Q: The target is an EthD family reductase from Sphingomonadales.

Target sequence: MPAHLLVRSIVPDVQHRAAFDRWYGEDHMAEAIRVFSPSRCWRSWSEIDASVHYAFYEFDTVEALKAMTSTEAFAEMIADFTRTWDGKVTRERDFIQSVQLVEARPAPLD

Starting nanobody, numbered sequentially: QVQLQESGGGLVQAGGSLRLSCAASGSTGRIKFMDWDRQAPGKQRELVATISSKGRTFYADSVKGRFTISRDNAKNTVYLQMNSLKPEDTAVYYCNAFVLNESHSFRDYWGQGTQVTVSS

Here is the predicted structure of the unmutated complex.
């Protein structure tokens, strides 16, 4: 079962959200793909709280995720985020081990 | 849509230096990263160095302190300065461009590679 780095970012000021969205999608995600080497990743804005952005980075195992988070490259990306958004965005991280996946819809018959 | 041309490879004695170049042409305006990878015979391709469009650099541990990646934005060209070369650095060196497309996805473009041979 895969593991995920979950990053929850809070962008309280509506005037910063468009810039954060663009920066994340065009710059930060590209760097994360190159530095973290996730198997896949995605990001979302919360529909319940418009200030909240989620990013998910998938790894084959929790061991691979923990190894990635111990790298200098990861530390540099954390520092770059902080320099870019200090005072404007707060964030929380979680390391998530998947324990169950169920496909609720049948696979395509082709 | 992006073409990459490597140059600067060759034969050099251990302890010597080489400078590789990678010129990008075509639709270069949304390149986010340019990388140097290498592949030795019988080995898997490995990342050597990367540079972002904002100038952030990352290096493999095996080359830190010896290799320097840099770019010339006016020429759309990325360089790899390789100093203190070792026989273990012998490989085909490939340039890569990681490009943001208009649908907010990313695509890799690769060069044909340039041979670097380090003799003892």
């Amino acid at each position: 079962m895969p593991a995920h780095l979950l990053v929850r970012s809070i962008v309280p000021d509506v005037q910063h959200r468009a810039a954060f969205d663009r920066w994340y999608g065009e710059d930060h995600m590209a760097e994360a793909i190159r530095v973290f080497s996730p198997s896949r990743c995605w990001r979302s804005w919360s529909e319940i709280d418009a200030s909240v952005h989620y990013a998910f980075y998938e790894f084959d195992t929790v061991e691979a995720l923990k190894a990635m988070t111990s790298t200098e490259a990861f530390a540099e990306m954390i520092a770059d985020f902080t320099r870019t958004w200090d005072g404007k965005v707060t964030r929380e991280r979680d390391f998530i081990q998947s324990v169950q996946l169920v496909e609720a819809r049948p696979a395509p018959l082709d | 849509q992006v073409q990459l041309q490597e140059s600067g490879g060759g034969l050099v004695q251990a302890g010597g230096s080489l400078r590789l170049s990678c010129a990008a042409s075509g639709s270069t305006g949304r390149i986010k990263f340019m990388d140097w990878d290498r592949q030795a015979p019988g080995k898997q391709r490995e990342l050597v160095a990367t540079i972002s469009s904002k100038g952030r650099t990352f290096y493999a541990d095996s080359v830190k302190g010896r290799f320097t990646i840099s770019r010339d934005n006016a020429k759309n060209t990325v360089y790899l300065q390789m100093n203190s070369l070792k026989p273990e650095d012998t490989a085909v060196y490939y340039c890569n461009a990681f490009v943001l497309n208009e649908s907010h996805s990313f695509r890799d473009y690769w060069g044909q590679g340039t041979q670097v041979t380090v003799s003892s």

A: Every structure and binding outcome here is a computed prediction, not a measurement.

Q: What do the binder mutations R56->K, F98->Y and F106->Y do?

A: R56 in CDR2 forms salt bridges with target E31 and D80. In CDR3, F98 rests on target A30, I33 and R34, and F106 on M29, A30 and I33. The design scores below the start, which remains the incumbent. No reliable pose emerges. Hydroxyls may suit this largely nonpolar patch poorly, but no mutation is isolated.

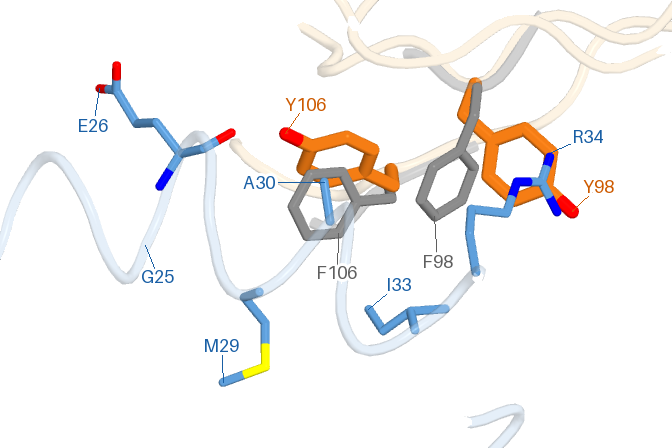
F106->Y and F98->Y overlaid on the earlier pose near target M29, A30, I33 and R34, with old side chains gray, new ones orange and target residues blue. In every panel, a dashed line is a polar contact in that particular model; the description keeps to bonds found in a majority of the models.

Q: What about F33->V, R56->L and T57->K?

A: F33 in CDR1 lies against target A30, E31 and R34. R56, besides its salt bridges, sits near the target's like-charged R83, while T57 makes no lasting contact. This is a large predicted gain and becomes the incumbent. V33 keeps the same partners, L56 packs against target D80, and K57 stays uninvolved. Target E31 gains a hydrogen bond from binder S52 and a salt bridge from K54. Less bulk and less repulsion may let the loops settle closer.

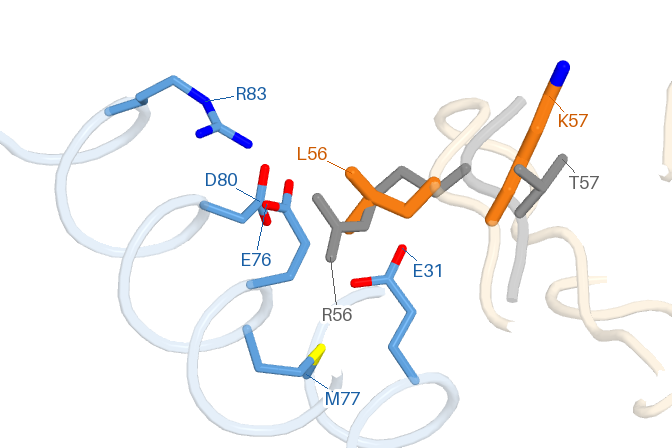
R56->L and T57->K near target E31, D80 and R83.

Q: And V33->D with D35->Q?

A: V33 contacts target A30, E31 and R34, and D35, also in CDR1, pairs with R34's charge. The design scores far below the incumbent. D33 touches only R34, and Q35 replaces the salt bridge with a hydrogen bond. An acid near target E31 and a lost charge pair could both be costly.

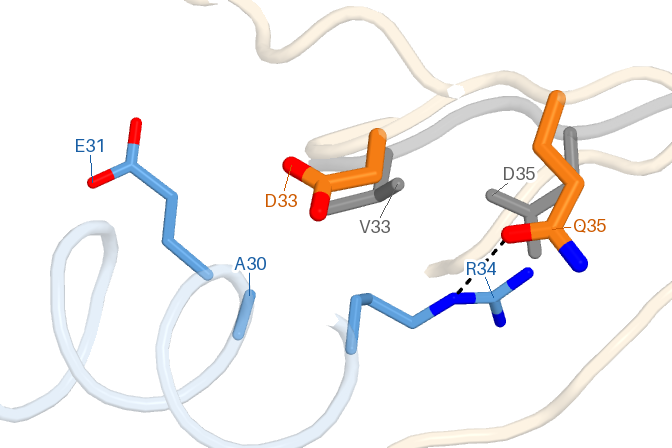
V33->D and D35->Q beside target A30, E31 and R34.

Q: How do V33->F, F98->E and L100->M fare?

A: V33 and F98 share target A30 and R34, while L100 leans on target E26. The combination is computed to be strongly unfavorable, and the binder cannot be placed with confidence. It reverses part of the earlier gain and puts a charge by the target's nonpolar I33; either could matter.

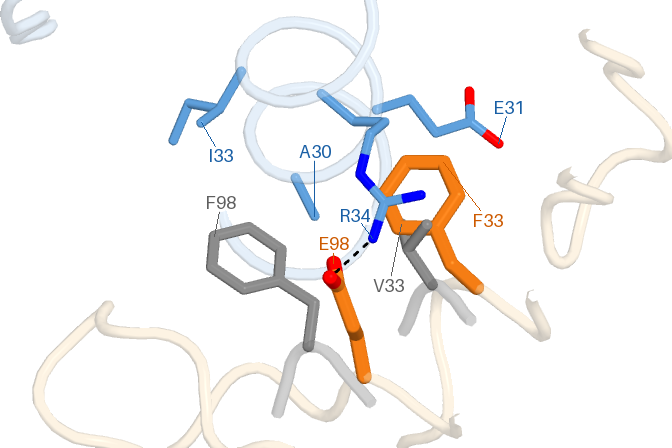
V33->F and F98->E near target A30, E31, I33 and R34.

Q: What happens with V33->Q, T50->Q and F98->S?

A: V33 and F98 cover the target helix around A30, and T50 in CDR2 grazes target R34. The result is a large predicted loss, with no dependable pose. Turning two hydrophobic contacts polar plausibly undermines the core of the interface.

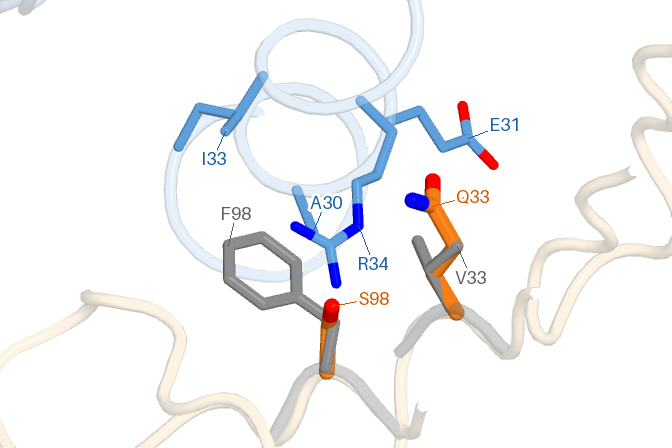
V33->Q and F98->S overlaid on the earlier pose by target A30, E31, I33 and R34.

Q: What of D35->K and K54->Y?

A: Both residues make salt bridges, D35 to target R34 and K54 to target E31 and D80. The pair is predicted to weaken binding. K35 puts a positive charge next to R34, while Y54 contacts target D27 and hydrogen-bonds to D80. New polar contacts from binder K32 and S53 apparently cannot repay the lost charge pairs.

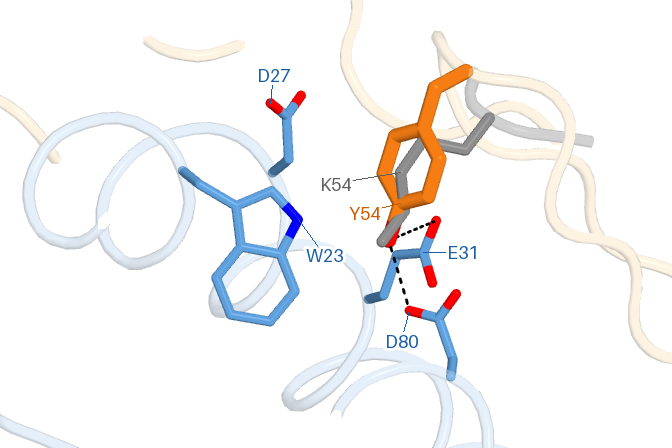
K54->Y among target W23, D27, E31 and D80.

Q: What does F98->L do alone?

A: F98 spans target A30, I33 and R34. The design scores about level with the incumbent, which stays. L98 keeps A30 and R34 but loses I33, and binder T50 moves against R34. An aromatic ring seems dispensable here.

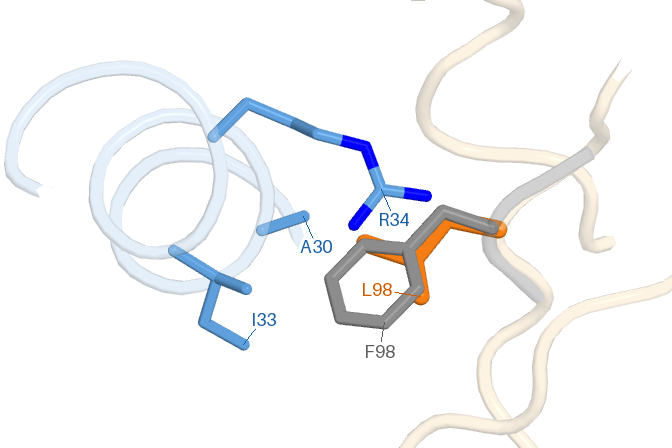
F98->L by target A30, I33 and R34.

Q: And D108->S?

A: D108 in CDR3 forms a salt bridge with target R34. Its replacement is computed to be favorable, making this the incumbent. S108 only brushes R34, which loses a hydrogen bond to binder N96 but gains a salt bridge with framework D37. Binder T50 reaches target V35, and D61 hydrogen-bonds to the backbone of target E72. Removing one acid may free the arginine for a better-placed partner.

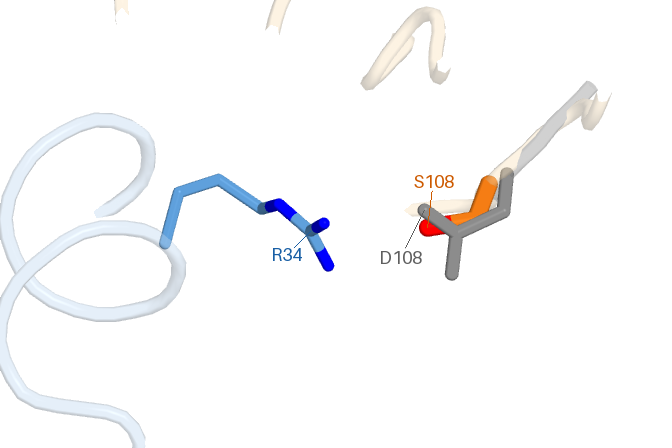
D108->S next to target R34.

Q: How does F58->P compare?

A: F58 in CDR2 sits on target V35, A73, E76 and M77. The prediction is essentially unchanged, so the incumbent stands. P58 retains only V35 and A73, suggesting that the other two contacts add little.

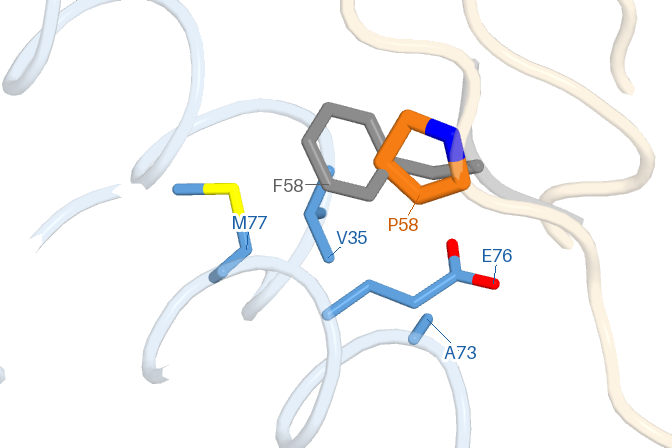
F58->P facing target V35, A73, E76 and M77.

Q: What about N96->S, F98->L and L100->G in CDR3?

A: N96 contacts target R34, F98 covers A30, I33 and R34, and L100 meets E26. Together they give a predicted loss. S96 scarcely reaches R34, L98 keeps only A30 and I33, and G100 has no stable partner. Since F98->L alone was neutral earlier, lost packing at 96 or 100 is the likelier cause.

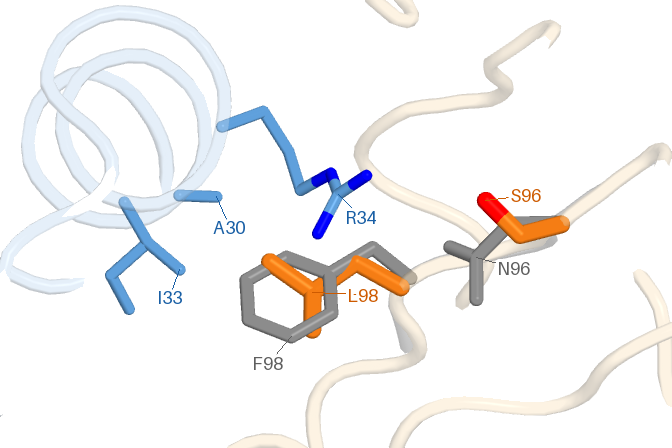
F98->L and N96->S near target A30, I33 and R34.

Q: And V33->I, N96->E and F106->Y?

A: V33 and N96 both touch target R34, and F106 covers target M29, A30 and I33. This design scores far below the incumbent and lacks a trustworthy pose. Crowding at 33, another acid near R34 or the hydroxyl at 106 could each contribute.

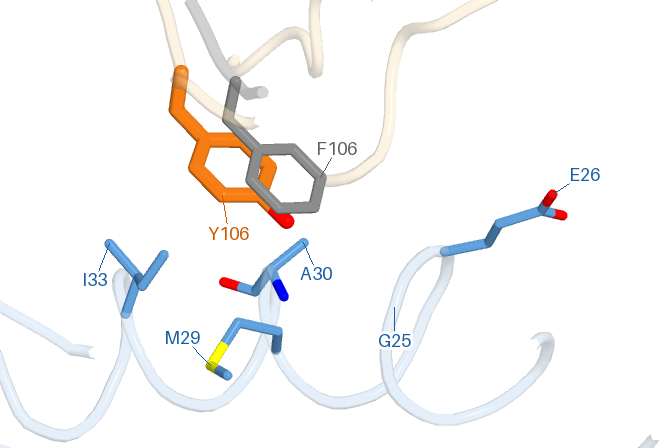
F106->Y beside target E26, M29, A30 and I33.

Q: What follows from K54->R with F98->L?

A: K54 touches target D27 and bridges to E31 and D80, while F98 lies over target A30, I33 and R34. The pair is predicted to strengthen binding and becomes the incumbent. Both new residues keep those partners, and binder K32 shifts its packing from target E26 to D27. Arginine's broad charged group may span the acids better, though it is never tested alone.

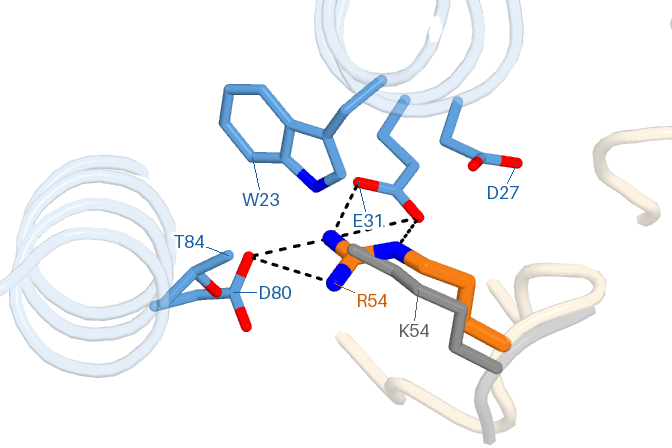
K54->R among target D27, E31, D80 and T84.

Q: How do T50->E, S52->Q and L98->F do?

A: T50 skims target R34 and V35, S52 hydrogen-bonds to target E31, and L98 contacts A30, I33 and R34. They are computed to be strongly unfavorable, with no credible placement. Phenylalanine at 98 was tolerated before, so suspicion falls on the longer side chains at 50 and 52.

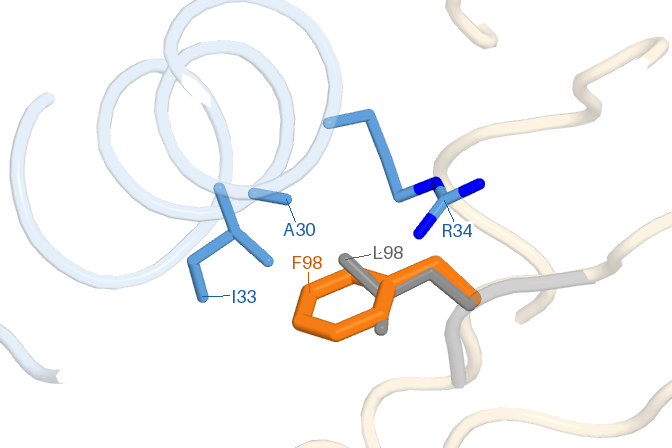
L98->F overlaid on the earlier pose at target A30, I33 and R34.

Q: What about K32->Y, L56->T and F58->L?

A: K32 in CDR1 bridges to target D27 and touches A30. L56 rests on target D80, and F58 on the patch around V35 and A73. A large predicted loss follows, and the pose is uncertain. Because 58 tolerated proline, the lost charge at 32 or altered packing at 56 seems more likely responsible.

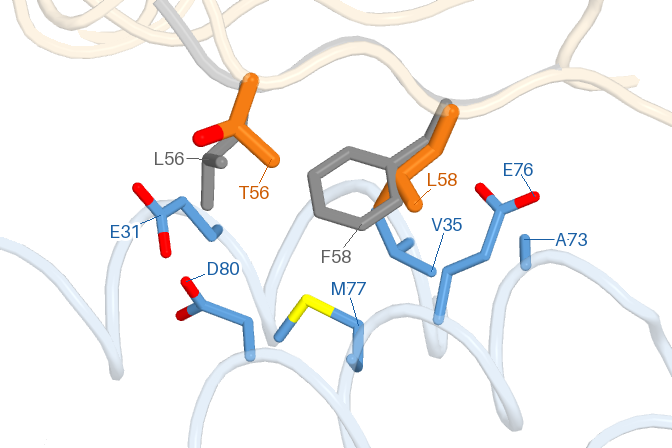
F58->L and L56->T overlaid on the earlier pose near target V35, A73, M77 and D80.

Q: And S52->Y with R54->F?

A: Both residues engage target E31, and R54 also reaches D27 and D80. The design falls far below the incumbent in score, without a convincing pose. Two bulky rings probably fit poorly where a small hydroxyl and a positive charge served the target's acids.

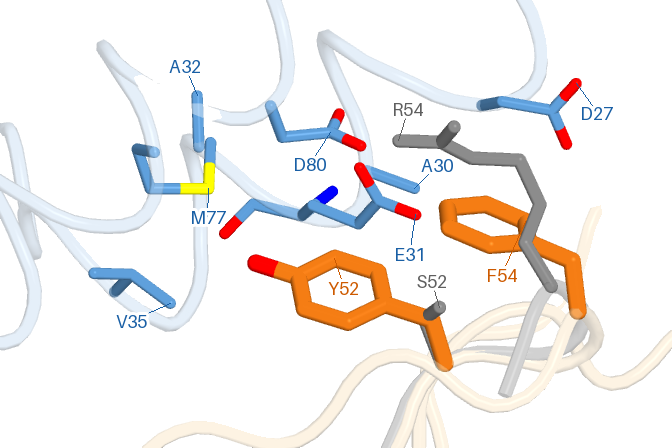
R54->F and S52->Y overlaid on the earlier pose near target D27, E31 and D80.

Q: What does S53->R do?

A: S53 in CDR2 lies just within reach of target D27. The mutation is predicted to weaken binding. R53 makes no firmer contact, while binder K32 moves its salt bridge from target D27 to E26. The added charge may displace a useful neighbor without finding a partner itself.

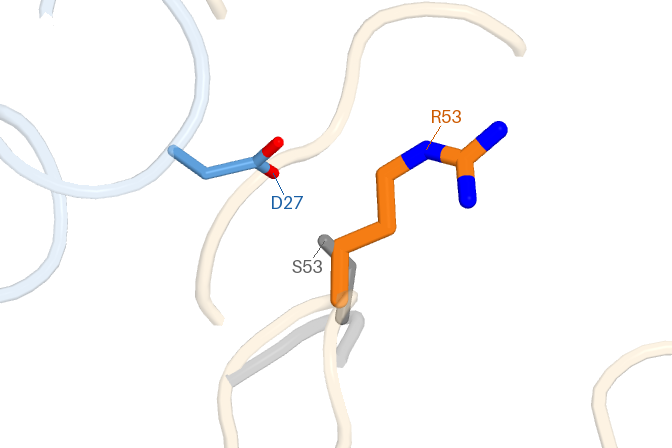
S53->R near target D27.

Q: How about D35->N, R54->L and F58->M?

A: D35 pairs with target R34, R54 pairs with E31 and D80, and F58 covers V35, A73, E76 and M77. These mutations are computed to be highly unfavorable. M58 keeps all its partners, but N35 merely packs against R34 and L54 against target D27. The missing salt bridges are the likeliest explanation.

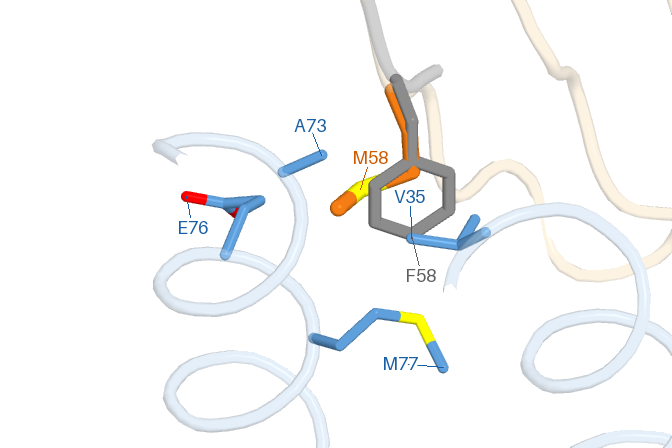
F58->M against target V35, A73, E76 and M77.

Q: And L98->W?

A: L98 fits against target A30, I33 and R34. The design scores below the incumbent. W98 loses A30, as does binder K32, and binder N96 and W110 come away from R34. Tryptophan seems too large for a site that accepts leucine or phenylalanine.

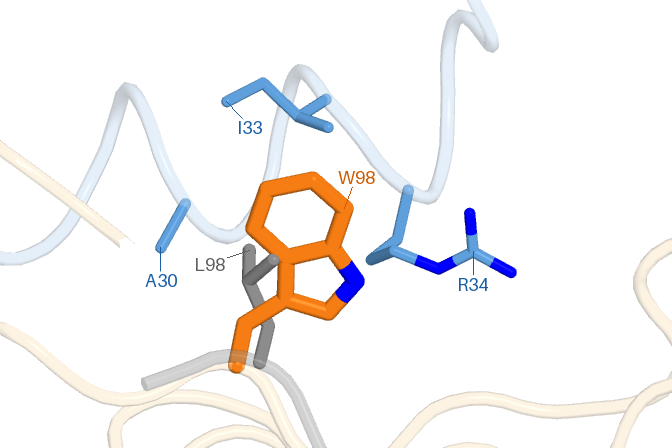
L98->W by target A30, I33 and R34.

Q: What do T50->W and R54->Y give?

A: T50 lightly touches target R34 and V35, while R54 bridges to target E31 and D80. The outcome is a large predicted loss. The binder adopts another pose, with W50 on target K66, T69 and F95, and Y54 on target S70, T71, E72 and A75. Added bulk and lost charge may make the original site untenable.

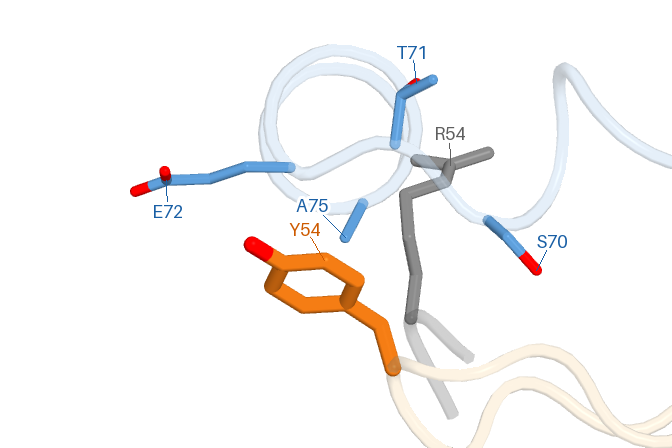
R54->Y near target S70, T71, E72 and A75, with the old binder overlaid on the new pose.

Q: Which design is best overall?

A: It carries F33->V, K54->R, R56->L, T57->K, F98->L and D108->S, scores far above the start, and has a confidently predicted interface.

Its sequence: QVQLQESGGGLVQAGGSLRLSCAASGSTGRIKVMDWDRQAPGKQRELVATISSRGLKFYADSVKGRFTISRDNAKNTVYLQMNSLKPEDTAVYYCNALVLNESHSFRSYWGQGTQVTVSS

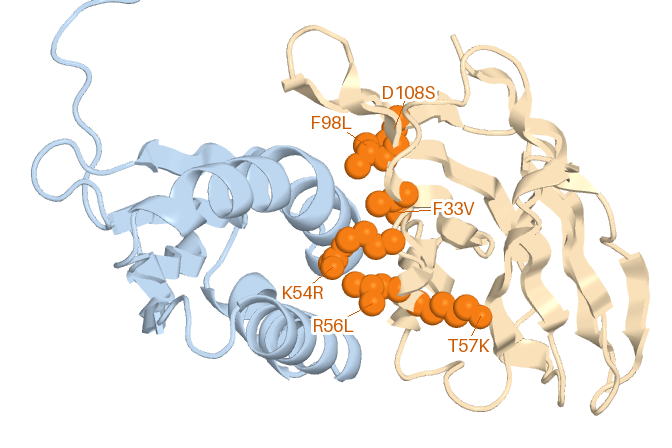
The whole final complex, with the target pale blue, the binder pale orange and side chains that differ from the start as orange spheres.

Q: What does this target want from a binder?

A: The predictions favor hydrophobic cover for the target helix at M29, A30 and I33: a compact valine at binder position 33, leucine or phenylalanine at 98, and phenylalanine at 106, with L100 beside target E26.

Around that core, they favor matched charges. Binder K32 and R54 meet target D27, E31 and D80, helped by a small hydrogen-bonding S52. Binder D35 and D37 hold target R34, with serine preferred to another acid at 108, and K64 pairs with target E72. Leucine at 56 sits well against target D80, while 58 accepts phenylalanine or proline over target V35 and A73.

The predictions disfavor tryptophan at 98 and arginine at 53. On evidence from combined mutations only, they also argue against polar residues at 33 or 98, larger side chains at 50 or 52, and giving up the native charge at 32, 35 or 54.